Mutating an antibody Fv against a tetratricopeptide repeat protein

The target is a tetratricopeptide repeat protein from Methanoregula sp., or possibly one domain of it. Its binding site is a largely helical surface where nonpolar side chains lie among acidic and basic ones.

Target sequence: MPDAFDLFNEATELAEQGQLDEALVLFRTLIRTDSNNASIWNNIGIIRFRQGKYIDAVNAFGQAADIDPQFTNALFNKSLALVHLKKDTEALRALDKVLKLNPHDKEAQSQHALIVQKMAHACEPLKTDSQSVQSQLRV

Starting Fv: VH: QVQLLESGAELARPGASVKLSCKASGYTSTSYIMQWVRQRPGQGLEWIGAIDLASGSTRYSQKFKGKATLTADTSSSTASMQLSSLASEDSAVYYCAREAGFDEYWGQGTSVTVSS VL: DIQMTQSPSSLSASLGGKVTITCKANQDIGKNLAWYQHKPGKGPRLLIYYAKFLQSGISSRFSGSGSGRDYSFSISNLEPEDAATYYCLQHFGDADTFGGGTKLEIK

Predicted complex (target, then binder):
Amino acid sequence: MPDAFDLFNEATELAEQGQLDEALVLFRTLIRTDSNNASIWNNIGIIRFRQGKYIDAVNAFGQAADIDPQFTNALFNKSLALVHLKKDTEALRALDKVLKLNPHDKEAQSQHALIVQKMAHACEPLKTDSQSVQSQLRV
Amino acid sequence: QVQLLESGAELARPGASVKLSCKASGYTSTSYIMQWVRQRPGQGLEWIGAIDLASGSTRYSQKFKGKATLTADTSSSTASMQLSSLASEDSAVYYCAREAGFDEYWGQGTSVTVSS
Amino acid sequence: DIQMTQSPSSLSASLGGKVTITCKANQDIGKNLAWYQHKPGKGPRLLIYYAKFLQSGISSRFSGSGSGRDYSFSISNLEPEDAATYYCLQHFGDADTFGGGTKLEIK
């Protein structure tokens, strides 16, 4: 049986190659025996986000942040998925946590301001090119 | 989108063997887990085992070790379960399910009847 | 194999009501638990994964919670189509294990 390190590396390589379903199967296998691993949950969230399954992405990113509250990359990713779900208030709460831990995070500052501006004008929901937003995801 | 094509109902005598098959189609991934579950008349669901189609790795319920043998043919995307030494308590509806990460697709069930 | 004790084995409830079903494992299963709906003549349907997450396409009237050995599943605002048998399934061990099931009737 390959060890967890080898399985994790294979899963990340598959995800990088765009083989999302294959990667997800391996990350699911890892969770069966290592369910308290924030990095695995964050990777599951990234895959679900790239599949357009934003509720599942929020669930996974949230689980990563519950395991490791200082995992600001998972919180940032969670905010991106929440915007796709039109849950702007929840996205701001996630970004507030990022900025509390990393006040100089320029990308988080910019994303926070953008959401606040959109909410203040109440004009349109945030519509982002899914390819552009996927490039913002943090490992 | 994903469809599971299950083999037909089986009627067998005690002591015989049967082989059930489950073929996944209409999907893009070649890597998944096929699970097998049964329900005897008037009873609850029982988990039998699972096979990883990419690796051939299997897991079995202790109750079904020696009773069920899981195999897979990745070229045809077909998973099979052989039930050996059939007895009346093996009369049940048998389900297969394709598991791809957290997504599941279930078959409608295949009846096996063992008549003495 | 891990033993799952599911309660109650059956229950009857009124439309618009709420029911709660429990499963207890004989060891810590780390939230590796799912809830299924099963109706006669159909395959099982996954409702809740990882103890608490709602599967895509499933009504938010279904919910799950729990950790360690103790897990709960609830259906709120009961509708006629909720009449079914419900099962928990643990995925922690080398073999998965179903609970005994709960048959829900709607009056």

Every structure and binding effect described here is predicted by computation, not measured. The prefixes H: and L: mark the antibody's heavy and light chains, and target residues carry no prefix. Numbering is sequential along each chain.

In the starting model, H:E99 of CDR-H3 forms salt bridges with R28 and R32. Nearby, H:F102 lies against L24, R28, W41 and I44, and H:D103 pairs with R48 and K53. CDR-L3 also holds R32, while CDR-L2 and its adjoining framework meet W41, D56, N59 and Q63. Each mutant is made from, and compared with, the best design so far, called the parent.

Mutant 1. With H:E99→K and L:Y49→Q, the Fv scores far below the starting design. The parent uses H:E99 to pair with two arginines and the framework residue L:Y49 to hydrogen-bond to D56. A lysine facing R28 and R32 would plausibly be repelled, but the mutant cannot be placed reliably on the target, so its contacts are unknown.

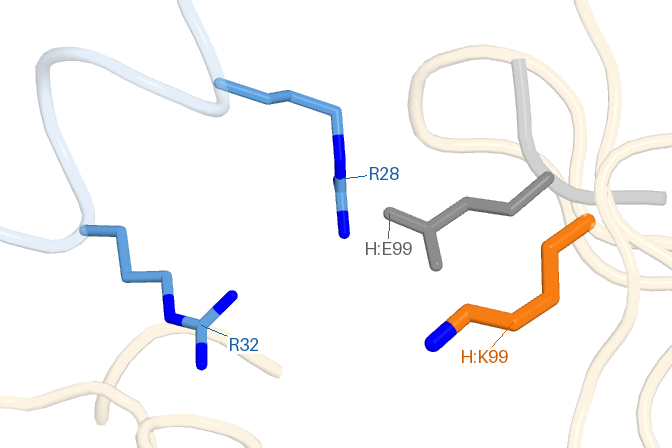
H:E99→K beside R28 and R32, with the old side chain in gray, the new one in orange and target residues in blue. Here and below, any dashes link polar atoms that lie close in one sampled model; a bond that most other predictions lack is treated as absent in the text.

Mutant 2. The combination of H:S31→A, H:S55→R, H:G101→A and L:F92→H is predicted to bind more tightly and becomes the parent. In CDR-H2, where serine had no stable partner, H:R55 reaches E10 for a salt bridge and rests against L26. H:A31 adds D21 to its contact with E22. H:A101 meets L24 and bonds to R28 through its backbone, while L:H92 bonds to the backbone of R32, a residue the phenylalanine only grazed. Elsewhere, L:N32 gains hydrogen bonds to the backbone of I31 and R32, although H:D103 loses K53. The new polar contacts probably help, but no single mutation can be credited.

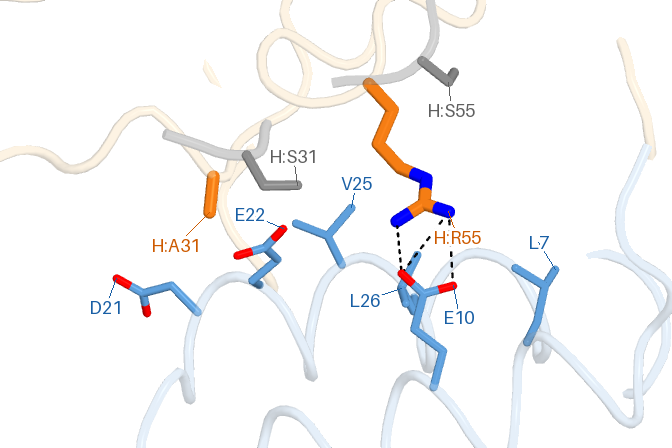
H:S31→A and H:S55→R with E10, D21, E22 and L26.

Mutant 3. The calculation disfavors H:A31→H, L:Y50→I, L:H91→W and L:H92→Q together. H:H31 adds a hydrogen bond to E22, L:W91 adds packing against I31 and R32, and L:Q92 keeps the bond to the R32 backbone. In CDR-L2, however, L:I50 touches only W41, whereas tyrosine also covered S35 and Q63, and L:K52 loses its bond to Q63. Removing the broad ring may cost more than the other contacts repay.

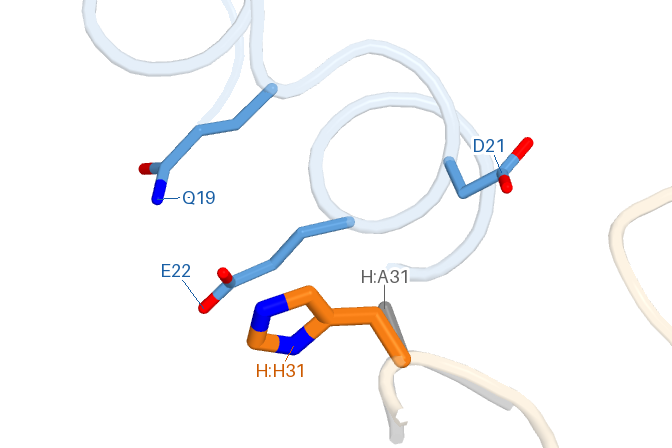
H:A31→H with Q19, D21 and E22.

Mutant 4. An Fv carrying L:N32→L, L:Y50→R, L:F53→W and L:G93→R is predicted to bind more weakly. The new side chains touch more of the target, with L:R50 reaching I67, L:W53 reaching G62 and L:R93 reaching T33. Yet leucine cannot reproduce the hydrogen bonds from L:N32 in CDR-L1 to the target backbone. The bonds from L:Y49 to D56 and L:K52 to Q63 also disappear. Wider contact seems a poor exchange for these polar pairings.

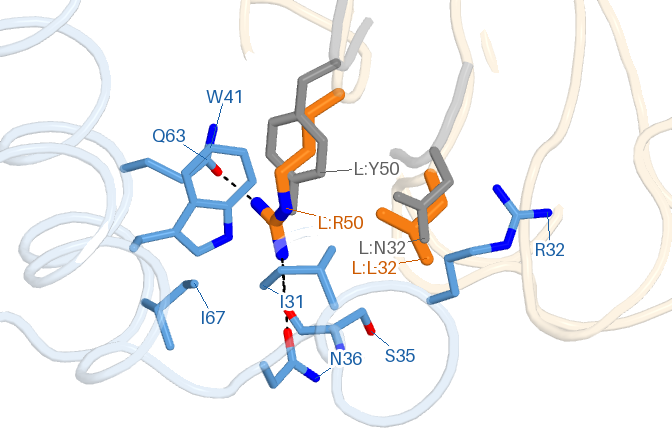
L:Y50→R and L:N32→L with I31, R32, S35, W41, Q63 and I67.

Mutant 5. The pair H:D52→Y and L:H91→Q scores above the parent and is carried forward. In CDR-H2, an aspartate that scarcely reached V25 gives way to a ring that lies against it, a more natural partner for a nonpolar side chain. In CDR-L3, L:Q91 retains the backbone bond to R32 and adds a hydrogen bond to R28. H:D103 also regains K53, while L:N32 gives up its bond to the R32 backbone. Either mutation, or both, could account for the gain.

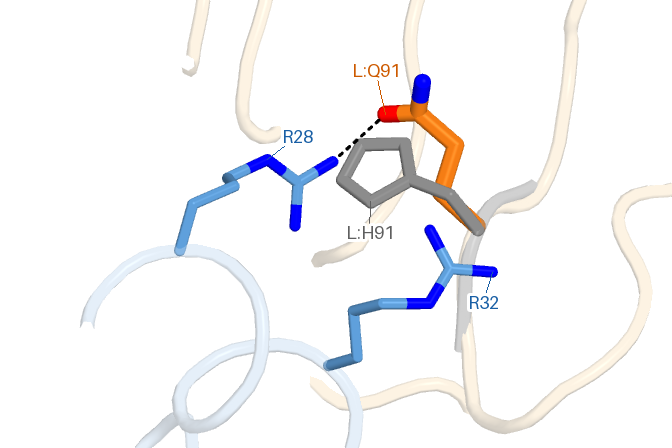
L:H91→Q with R28 and R32.

Mutant 6. Introducing H:Y52→E and L:F53→N weakens predicted binding. Both positions keep their partners, V25 and N59 respectively, but two aromatic faces are gone, and glutamate puts a charge beside valine. The links from H:D103 to K53 and L:Y49 to D56 are lost as well. Poorer packing is a plausible cause.

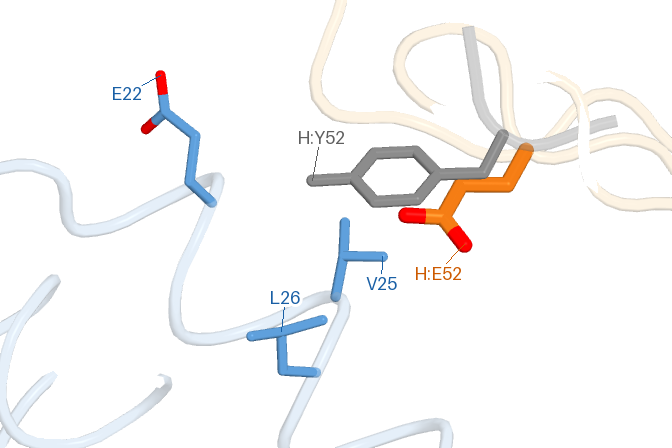
H:Y52→E with E22, V25 and L26.

Mutant 7. The set H:Y32→T, H:Y52→V, L:N32→G and L:Y49→F is strongly disfavored by the calculation. Glycine loses the bond to the I31 backbone and the packing against R32. L:F49, lacking the hydroxyl that bonded to D56 and N59, makes no lasting contact. H:V52 only brushes V25, and H:T32 is as marginal as the tyrosine it replaces. Trimming three contacting side chains at once probably explains the size of the drop.

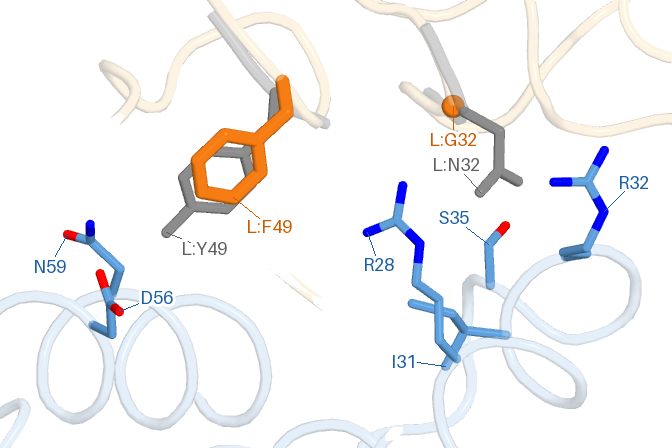
L:N32→G and L:Y49→F with I31, R32, D56 and N59.

Mutant 8. With H:S29→G and L:F53→L, the Fv scores about level with the parent, which is retained. H:S29 in CDR-H1 had only a faint contact with D21 to lose. L:L53 leans on W41 instead of N59, and neighboring L:L54 picks up N59 through its backbone. The bond from L:Y49 to D56 is lost here too, so that bond alone appears dispensable.

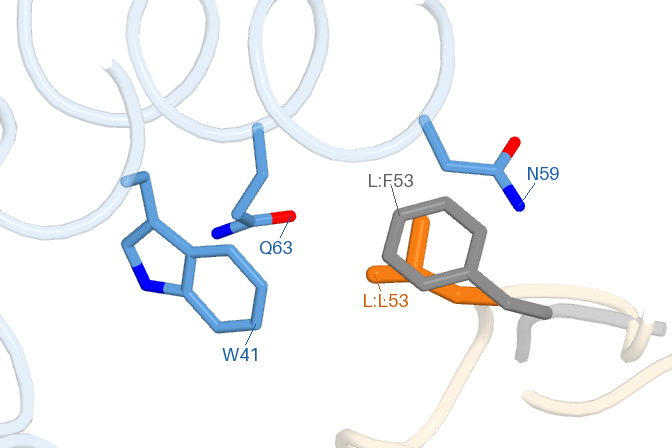
L:F53→L with W41, N59 and Q63.

Mutant 9. The double mutant H:R55→H, L:N32→Y is predicted to bind much more weakly. No dependable model of the complex emerges, so any explanation rests on the parent. Histidine is shorter than arginine and mostly uncharged, and is unlikely to preserve the salt bridges that H:R55 now makes with both E10 and E22. Tyrosine may be too bulky where L:N32 approaches the I31 backbone.

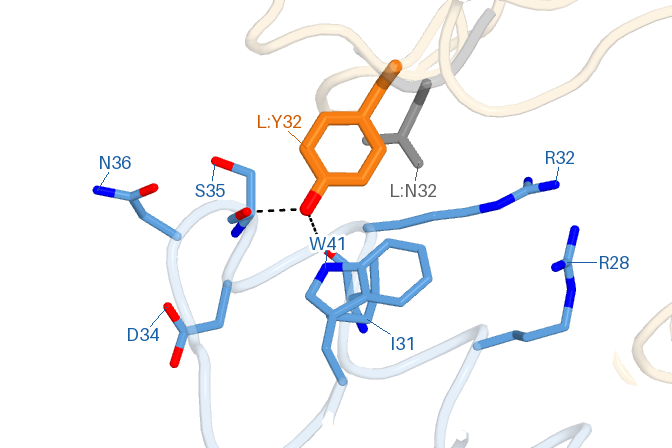
L:N32→Y with R28, I31, R32, S35 and W41.

Mutant 10. Combining H:Y32→K with L:N32→F puts the Fv far below the parent. L:F32 settles against I31, S35 and W41, but its side chain cannot hydrogen-bond to the backbone. H:K32 remains peripheral, though H:Y27 loses D21, H:R55 loses L26 and H:F102 loses W41. Together with the leucine, glycine and tyrosine variants, this suggests a need for the small amide of L:N32, although each came with other mutations.

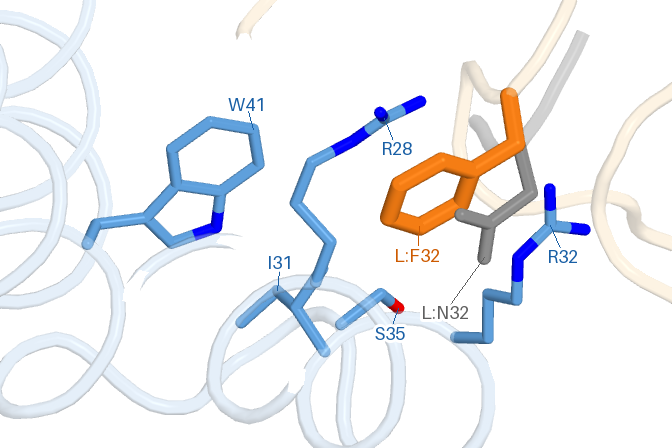
L:N32→F with I31, R32, S35 and W41.

Mutant 11. The calculation favors H:Y27→W with H:A100→V, and both pass into the new parent. In CDR-H3, alanine had no stable contact, whereas the branched valine reaches D21 and L24. Tryptophan gives up the hydrogen bond from H:Y27 to D21 without finding another partner, and H:E99 loses its salt bridge with R28. The added packing by valine is therefore the likelier source of the gain.

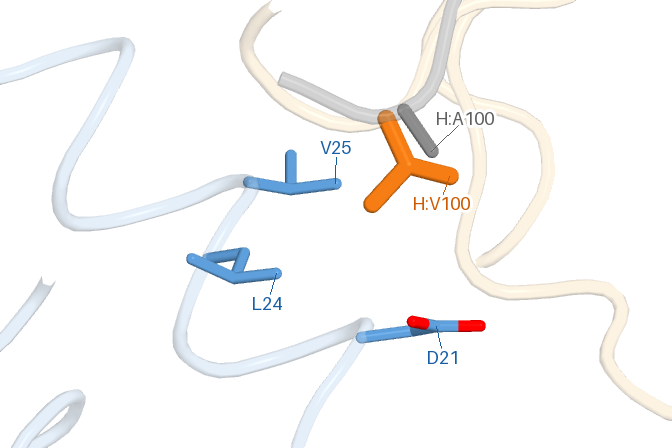
H:A100→V with D21, L24 and V25.

Mutant 12. Predicted binding is essentially unchanged by H:I33→M and L:G93→D, and neither is kept. Methionine loosens the contact that H:I33 made with V25, while aspartate adds one with T33. L:D93 preserves the hydrogen bonds to R32, which come from its backbone and so need no particular side chain.

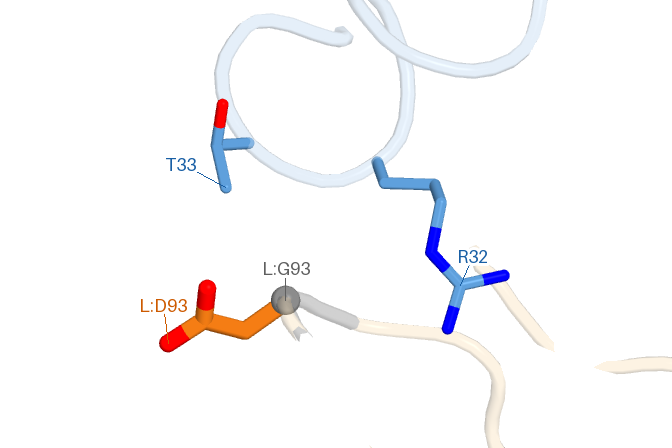
L:G93→D with R32 and T33.

Mutant 13. Much weaker binding is predicted for H:A31→P, H:V100→A, L:N32→S and L:Y49→W. Proline keeps E22 but loses D21, and alanine surrenders the packing against D21 and L24. L:S32 hardly reaches I31 and R32, suggesting that polarity without sufficient length is not enough there. L:W49 trades hydrogen bonds to D56 and N59 for contact with W41, and H:D103 loses R48. The losses span both chains and cannot be assigned to one mutation.

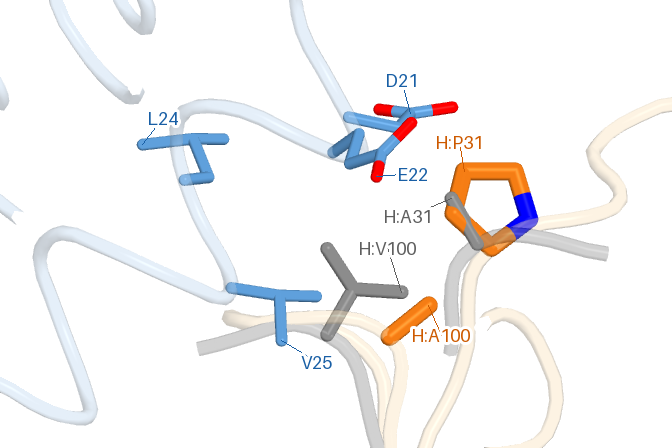
H:A31→P and H:V100→A with D21, E22, L24 and V25.

Mutant 14. The pair H:Y52→F and L:G93→K is neither favored nor disfavored, so the parent stands. Phenylalanine covers V25 as tyrosine does, implying that the ring matters more than the hydroxyl. L:K93, like aspartate before it, keeps the backbone bonds to R32 and touches T33. This position appears to tolerate either charge.

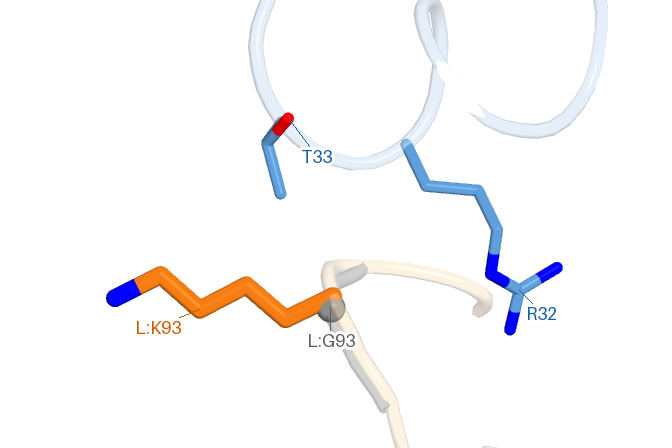
L:G93→K with R32 and T33.

Mutant 15. The reversion H:W27→Y, together with L:F53→N, scores about the same as the parent and is not adopted. H:Y27 recovers its bond to D21, and L:N53 keeps N59 but loses Q63. In CDR-H3, backbone bonds to R48 replace the salt bridge from H:D103. Unless opposing effects cancel, this supports H:V100 as the useful change in mutant 11 and points to H:E52 as the costly one in mutant 6.

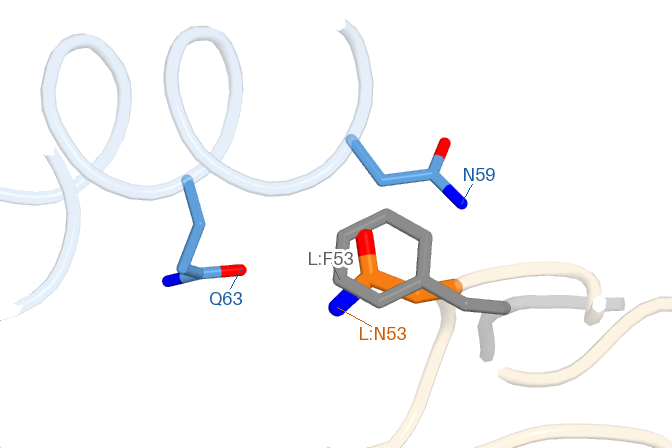
L:F53→N with N59 and Q63.

Mutant 16. With H:Y32→D and H:R59→E, the Fv scores below the parent. Replacing H:R59 removes a positive charge near R32, but the glutamate forms no salt bridge in return, and H:D32 also finds no partner. Meanwhile H:R55 loses E22 and H:V100 loses L24. Extra negative charge may unsettle the loops facing the acidic D21 and E22.

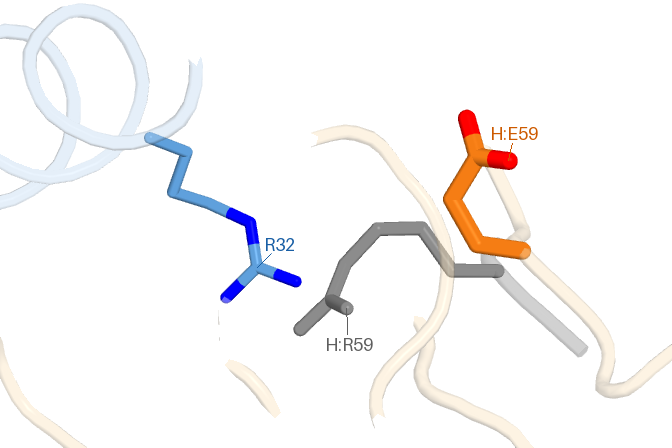
H:R59→E with R32.

The best design is mutant 11, which is predicted to bind far more tightly than the starting Fv and has a confidently modelled interface. It carries H:Y27→W, H:S31→A, H:D52→Y, H:S55→R, H:A100→V, H:G101→A, L:H91→Q and L:F92→H.

Final Fv: VH: QVQLLESGAELARPGASVKLSCKASGWTSTAYIMQWVRQRPGQGLEWIGAIYLARGSTRYSQKFKGKATLTADTSSSTASMQLSSLASEDSAVYYCAREVAFDEYWGQGTSVTVSS VL: DIQMTQSPSSLSASLGGKVTITCKANQDIGKNLAWYQHKPGKGPRLLIYYAKFLQSGISSRFSGSGSGRDYSFSISNLEPEDAATYYCLQQHGDADTFGGGTKLEIK

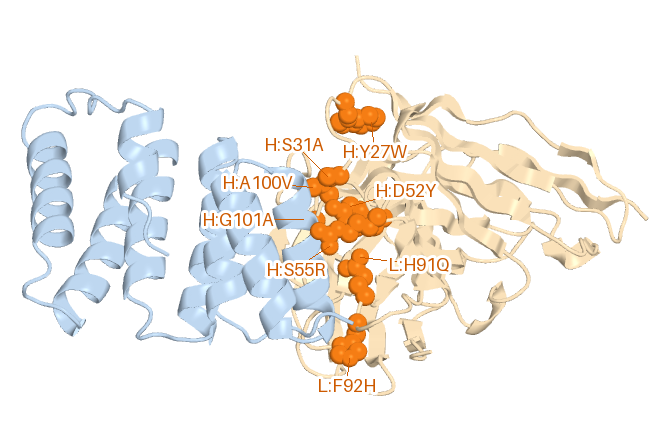
The final complex, with the target in pale blue, the Fv in pale orange and side chains that differ from the start as orange spheres.

Because the mutations come in groups, the preferences of single positions are inferences. In the heavy chain, the predictions favor nonpolar cover for the helix running from D21 to R28: compact side chains at H:A31, H:V100 and H:A101, and an aromatic ring at H:52 against V25. They also favor complementary charges around this patch, with the long H:R55 reaching E10 and E22. H:F102 against R28 and W41, and H:D103 against R48 and K53, belong to the modelled interface but are untested by mutation.

In the light chain, the predictions favor well-placed hydrogen bonds over added bulk. L:N32 bonds to the I31 backbone, and L:Q91, L:H92, the backbone of L:G93 and the acidic L:D96 converge on R32. Tyrosine is preferred at L:49, facing D56 and N59, and at L:50, spanning S35, W41 and Q63. There is room for variation at H:27, L:53 and L:93. The calculation disfavors designs that replace L:N32 or either of these tyrosines, put lysine at H:99, or introduce acidic residues at the tested heavy-chain positions, even when one of those changes removes an apparent repulsion.